User: What is the target, and where does the binder sit on it?

Reply: It is a bacterial transcriptional regulator of the CopG family, possibly just one domain. The site is largely helical, with an adjoining loop and a little strand.

User: Here are the starting sequences.

Target: MRYPPESPAEVERWFRQRLAGLWPMALGSLSLRRSPCVRRSCHACETGEQHPSYVLYGRRNGRRASVYIPDDLAAPVRRALSNGQSLQALLYEVGQRYAQALKRERARRR

Minibinder, 72 residues: SEETVKRAADLLITHAKNDDEEAANQAEELVKDPETLIGVMVQVQKGFGKLTPDQQKKLVDVLLEIAQELSS

What are the answers based on?

Reply: Every structure and outcome here is computed, and nothing is measured. In the starting model, binder helix 3 runs from target W23 past F15 to Y98, while helix 4 covers L91 and the loop around M25.

User: The first trial makes three edits in binder helix 4: E to L at position 65, A to Y at 67 and Q to I at 68. What happens?

Reply: E65 grazes target L27, A67 rests on W23 and M25, and Q68 lies against L27, hydrogen bonding to the backbones of L27 and R59. The trial is a large predicted loss, with no reliable placement of the binder. Tyrosine may crowd the loop, and isoleucine cannot make those bonds, but the effects are not separable.

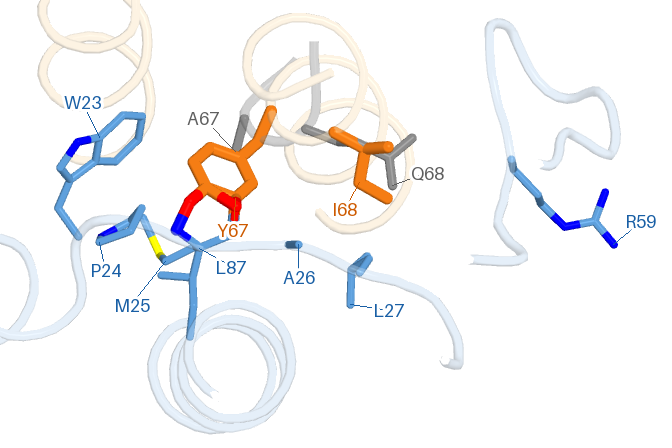
A to Y at 67 and Q to I at 68 near target W23, M25, L27 and R59, with old side chains gray, new ones orange and target residues blue. These views use one predicted model apiece and draw its polar contacts as dashes; only those that persist from model to model count as bonds in the text.

User: What about V to I at position 60?

Reply: V60 sits against target L91 and Y92. The variant ranks far lower and has no dependable pose. Isoleucine adds just one carbon, so the space may be tight.

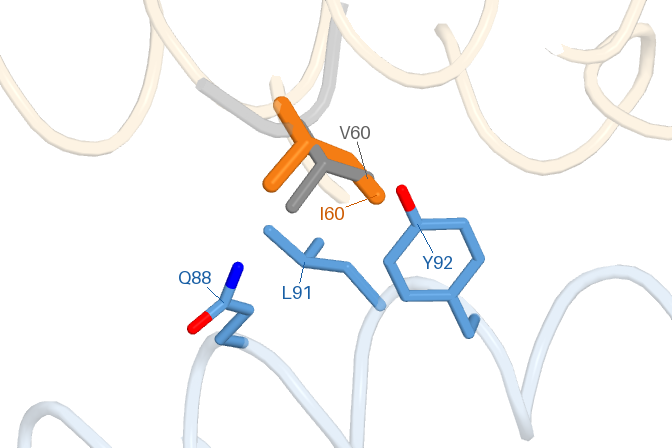
V to I at 60 beside target Q88, L91 and Y92.

User: And Q to R at position 68?

Reply: Q68 is the glutamine bonded to the target backbone at L27 and R59. Predicted binding is sharply reduced, and the docking becomes uncertain. Arginine is longer and its side chain only donates hydrogen bonds, so it probably cannot reproduce the amide's fit.

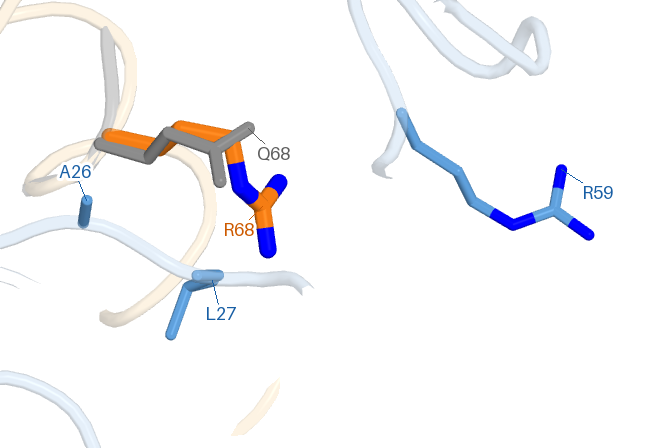
Q to R at 68, laid onto the earlier pose, near target A26, L27 and R59.

User: How does G to D at position 39 fare?

Reply: G39, in helix 3, has no consistent target contact. The edit is a predicted gain and joins the running best. D39 forms a salt bridge with target R16, and binder Q68 now touches A26. Pairing opposite charges beside the hydrophobic contacts is the likely benefit.

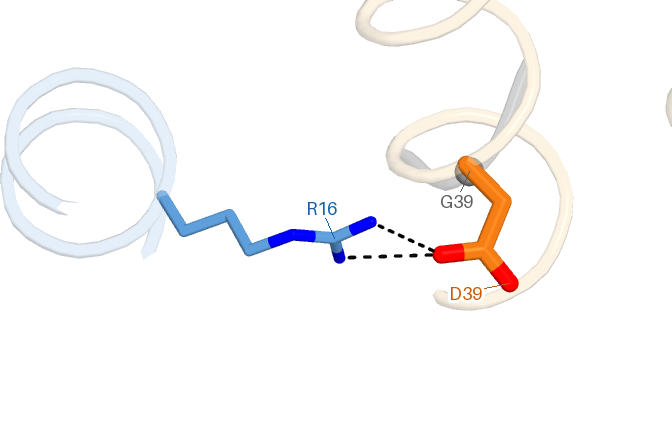
G to D at 39 beside target R16.

User: Next is K to D at position 46.

Reply: K46 lies against target Y98. The variant comes out far behind in the prediction, without a convincing pose. Lysine's long carbon chain can cover an aromatic ring, which short, negative aspartate probably cannot.

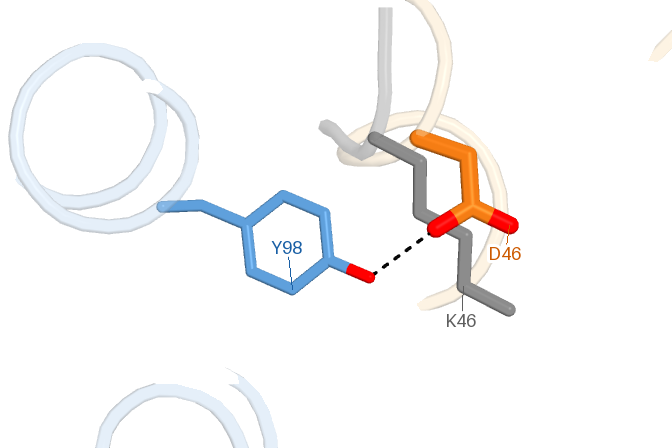
K to D at 46 beside target Y98.

User: What does P to R at position 34 do?

Reply: P34 touches target W23. Predicted binding is improved, so the running best now carries R34 and D39. Arginine keeps the same partner. Its flat, positive end may suit the tryptophan ring, though the contacts alone do not establish that.

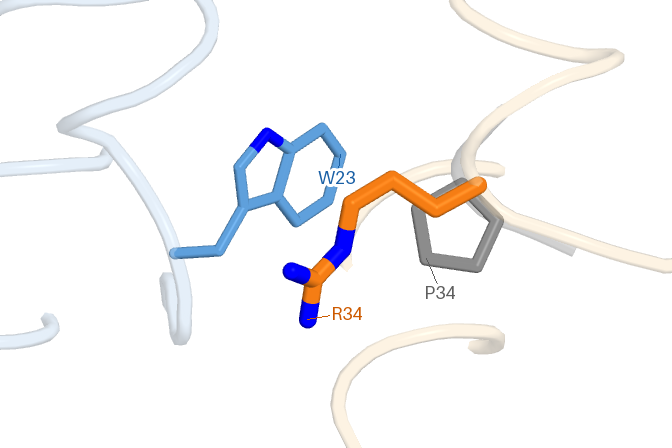
P to R at 34 beside target W23.

User: Now L to K at position 63, L to I at 64 and S to A at 71?

Reply: Both leucines meet target L91, and L64 also reaches L27, L87 and Q88. S71 touches P24 and hydrogen bonds to the M25 backbone. The set is far inferior by the score, with no trustworthy pose. A charge among hydrophobic residues, altered branching and a missing hydroxyl could each contribute.

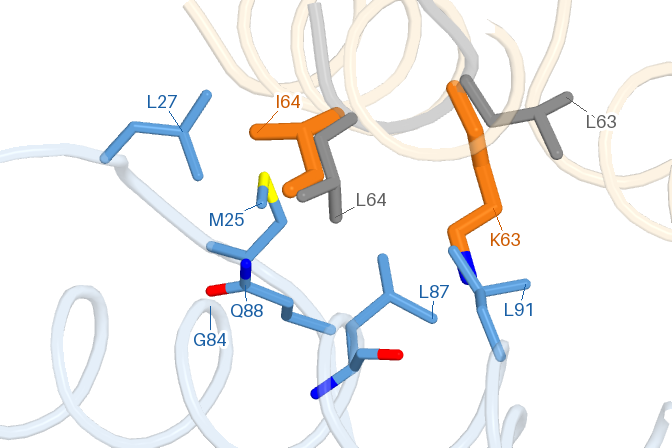
L to I at 64 and L to K at 63, laid onto the earlier pose, near target L27, L87, Q88 and L91.

User: How about D to S at position 39, V to L at 42 and V to E at 60?

Reply: D39 pairs with target R16, V42 nestles against E12, F15 and R16, and V60 meets L91 and Y92. This ranks far lower, and the binder's position is unresolved. Serine cannot form the salt bridge, and both valines give way to larger residues, one charged. Any of these might be responsible.

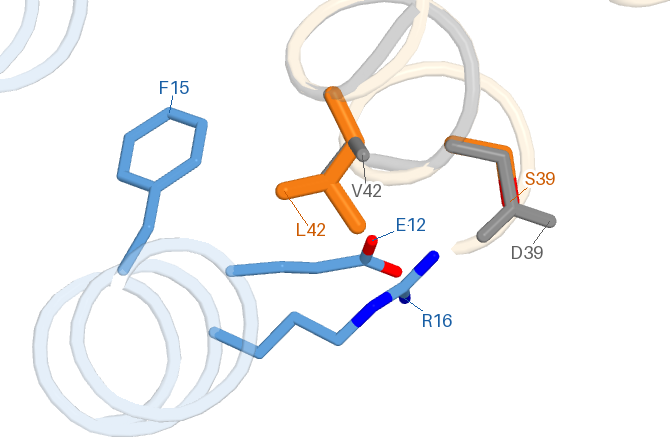
V to L at 42 and D to S at 39, laid onto the earlier pose, near target E12, F15 and R16.

User: Consider R to K at position 34, D to G at 39 and M to I at 41.

Reply: R34 rests on target W23, D39 pairs with R16, and M41 reaches F15, L19, L87 and L91. The variant comes out behind in the prediction. K34 touches A20 and W23, G39 only brushes R16, and I41 keeps just L19. Elsewhere, binder Q45 loses its backbone hydrogen bonds and K46 leaves Y98, despite some new packing. The missing salt bridge and isoleucine's shorter reach are both plausible causes.

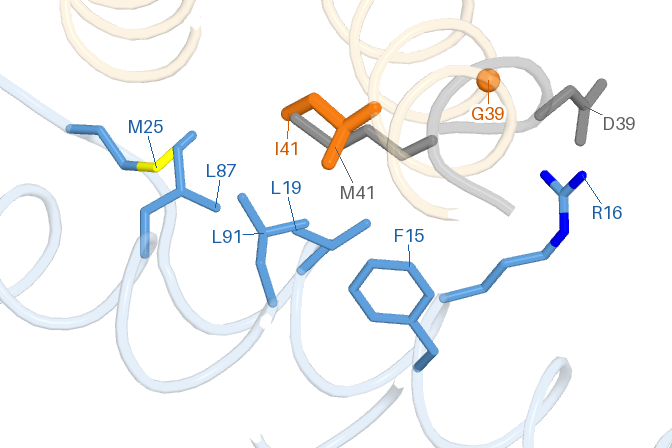
M to I at 41 and D to G at 39 near target F15, R16, L19, L87 and L91.

User: What happens with H to W at position 15?

Reply: Binder H15, in helix 1, makes no lasting target contact. Predicted binding is essentially unchanged, and the edit is not kept. Tryptophan finds no partner either, which probably explains the indifference.

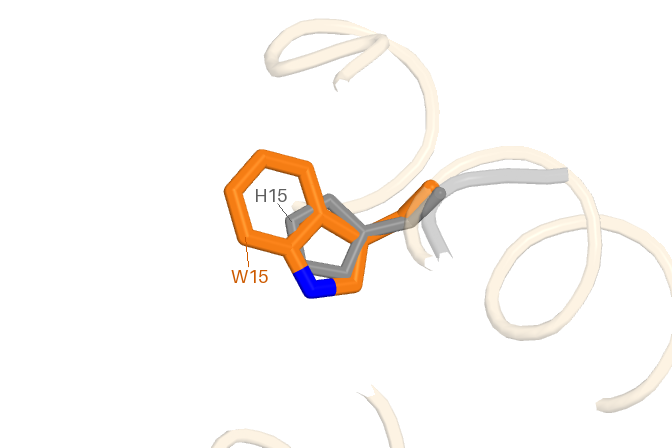
H to W at binder position 15, with no target residue close enough to draw.

User: And T to E at position 14?

Reply: T14 is also off the interface. The variant ranks about level, leaving the running best as it is. E14 stays clear of the target, and binder M41 loses touch with L19 at no evident cost.

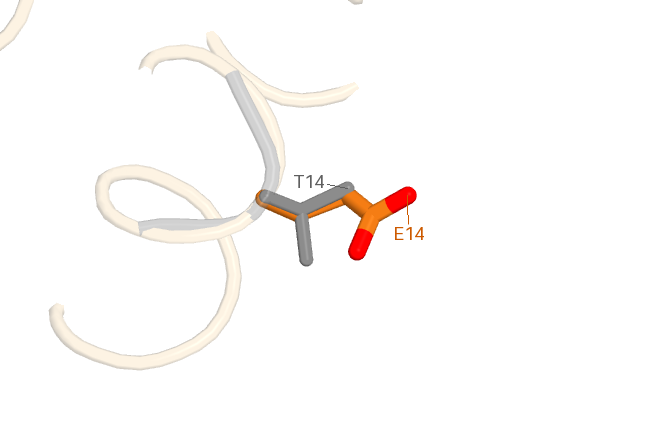
T to E at 14, with no target residue near enough to show.

User: Then T to E at position 4?

Reply: T4, in the same helix, has no regular target partner. This is a predicted loss. E4 has none either, yet binder M41 leaves L91, and Q45 loses its bonds to the L91 and G95 backbones, while new packing appears on L91, Y92 and Y98. The effect seems indirect, and the contacts do not reveal its origin.

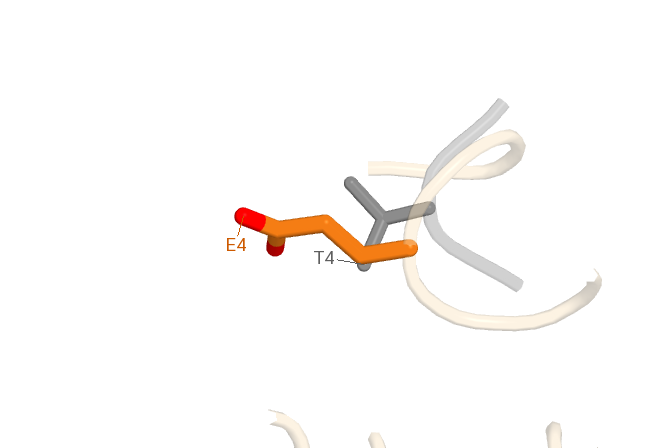
T to E at 4, with no target residue in drawing range.

User: What about V to R at position 42, A to W at 67 and S to F at 71?

Reply: V42 meets target E12, F15 and R16, while A67 and S71 lie along the loop from W23 to M25. Predicted binding is greatly reduced, with no settled pose. All three replacements are much bulkier, so crowding is plausible, though its source is unclear.

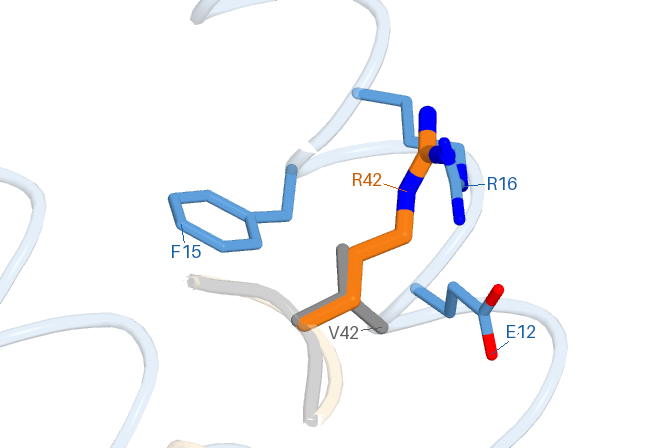
V to R at 42, laid onto the earlier pose, near target E12, F15 and R16.

User: Next come R to P at position 34, D to G at 39 and Q to E at 68.

Reply: R34 contacts target W23, D39 pairs with R16, and Q68 bonds to the L27 backbone. The trial is a large predicted loss and yields no reliable pose. It amounts to the starting design, which does dock, plus E68, so suspicion falls on glutamate. It has glutamine's shape but cannot donate a side-chain hydrogen bond.

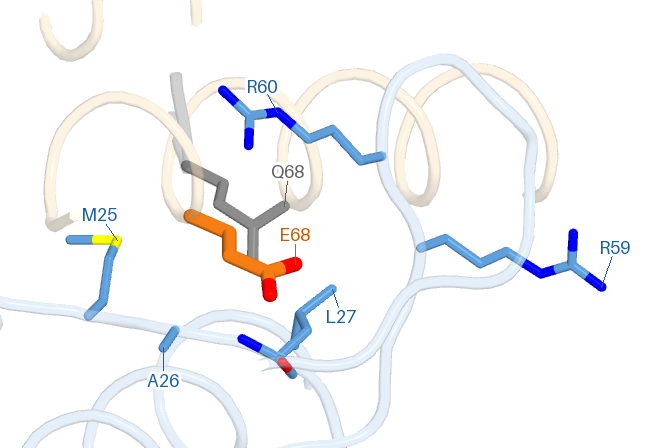
Q to E at 68 near target A26, L27, R59 and R60.

User: And V to R at position 42 alone?

Reply: V42 is the valine tucked against target E12, F15 and R16. The variant ranks far lower, again with uncertain docking, so this edit suffices for a large loss. Arginine could in principle pair with E12, but its bulk and the nearby positive R16 probably count for more.

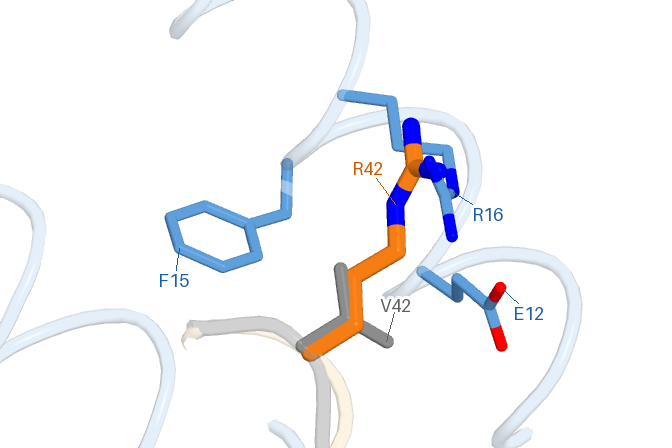
V to R at 42 alone, laid onto the earlier pose, beside target E12, F15 and R16.

User: How do I to E at position 38, A to G at 67 and S to K at 71 fare?

Reply: I38 covers target L19, A67 touches W23 and M25, and S71 bonds to the M25 backbone. They come out far behind in the prediction, with no credible pose. Glutamate puts charge against a leucine, glycine removes packing and may loosen the helix, and lysine may not fit the loop. No single cause is isolated.

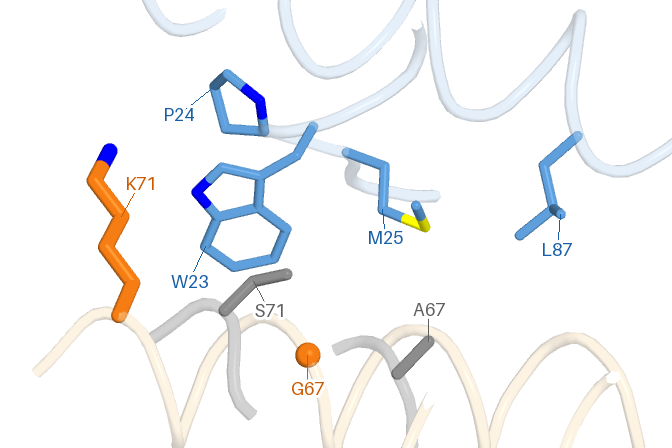
S to K at 71 and A to G at 67 near target W23, P24 and M25.

User: What about H to W at position 15, E to K at 35 and V to A at 44?

Reply: None of these binder residues steadily contacts the target. The set is superior by the score and becomes the running best. The new residues make no steady contact either. Binder Q45 gains packing on L91 and Y98 but loses F15 and its bond to G95, and M41 leaves L19. These shifts do not clearly explain the gain. W15 alone was neutral, and K35 and A44 are not tested separately.

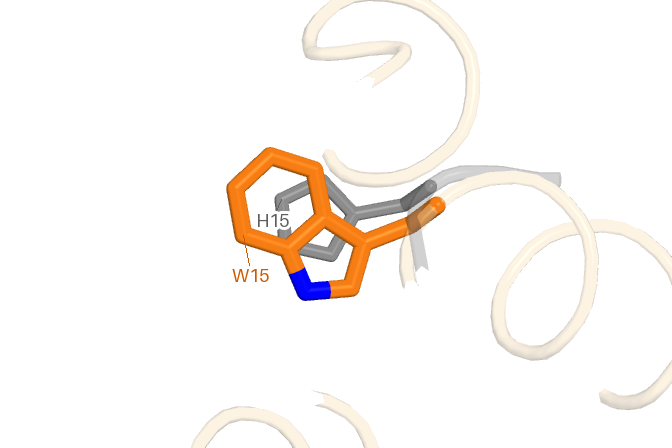
H to W at binder position 15, with no target residue close enough to appear.

User: Which design is best overall?

Reply: That one, which ranks far higher than the start and has a confidently predicted interface. It carries W15, R34, K35, D39 and A44.

Final sequence: SEETVKRAADLLITWAKNDDEEAANQAEELVKDRKTLIDVMVQAQKGFGKLTPDQQKKLVDVLLEIAQELSS

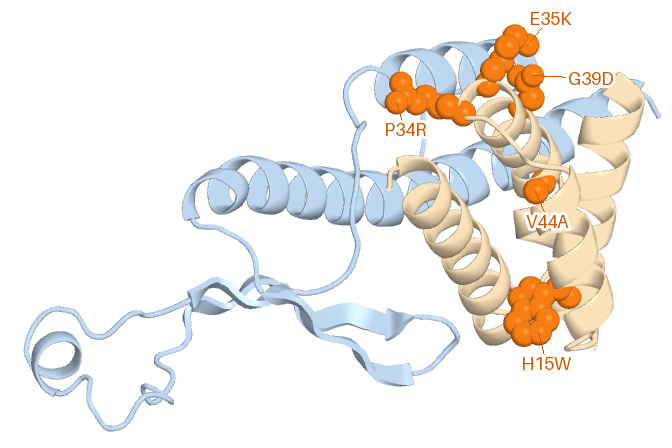
The final complex, with the target pale blue, the binder pale orange and side chains that differ from the start as orange spheres.

User: So what does this target want from a binder?

Reply: The predictions favor a close-fitting hydrophobic center. Binder I38, M41, F48, L63 and L64 cover the surface around target F15, L19, L87, L91 and Y92, with compact valines at 42 and 60. Small A67 and S71 fit the W23 to M25 loop, though they are only changed in combinations.

Around that center, the predictions favor glutamines at 45 and 68 for bonds to the target backbone, aspartate at 39 for target R16, arginine at 34 against W23, and lysine at 46 along Y98.

They disfavor enlarging either valine, replacing Q68 and putting aspartate at 46, and probably also adding charge to the center or bulk beside the loop. Even edits away from the interface can move the ranking in either direction.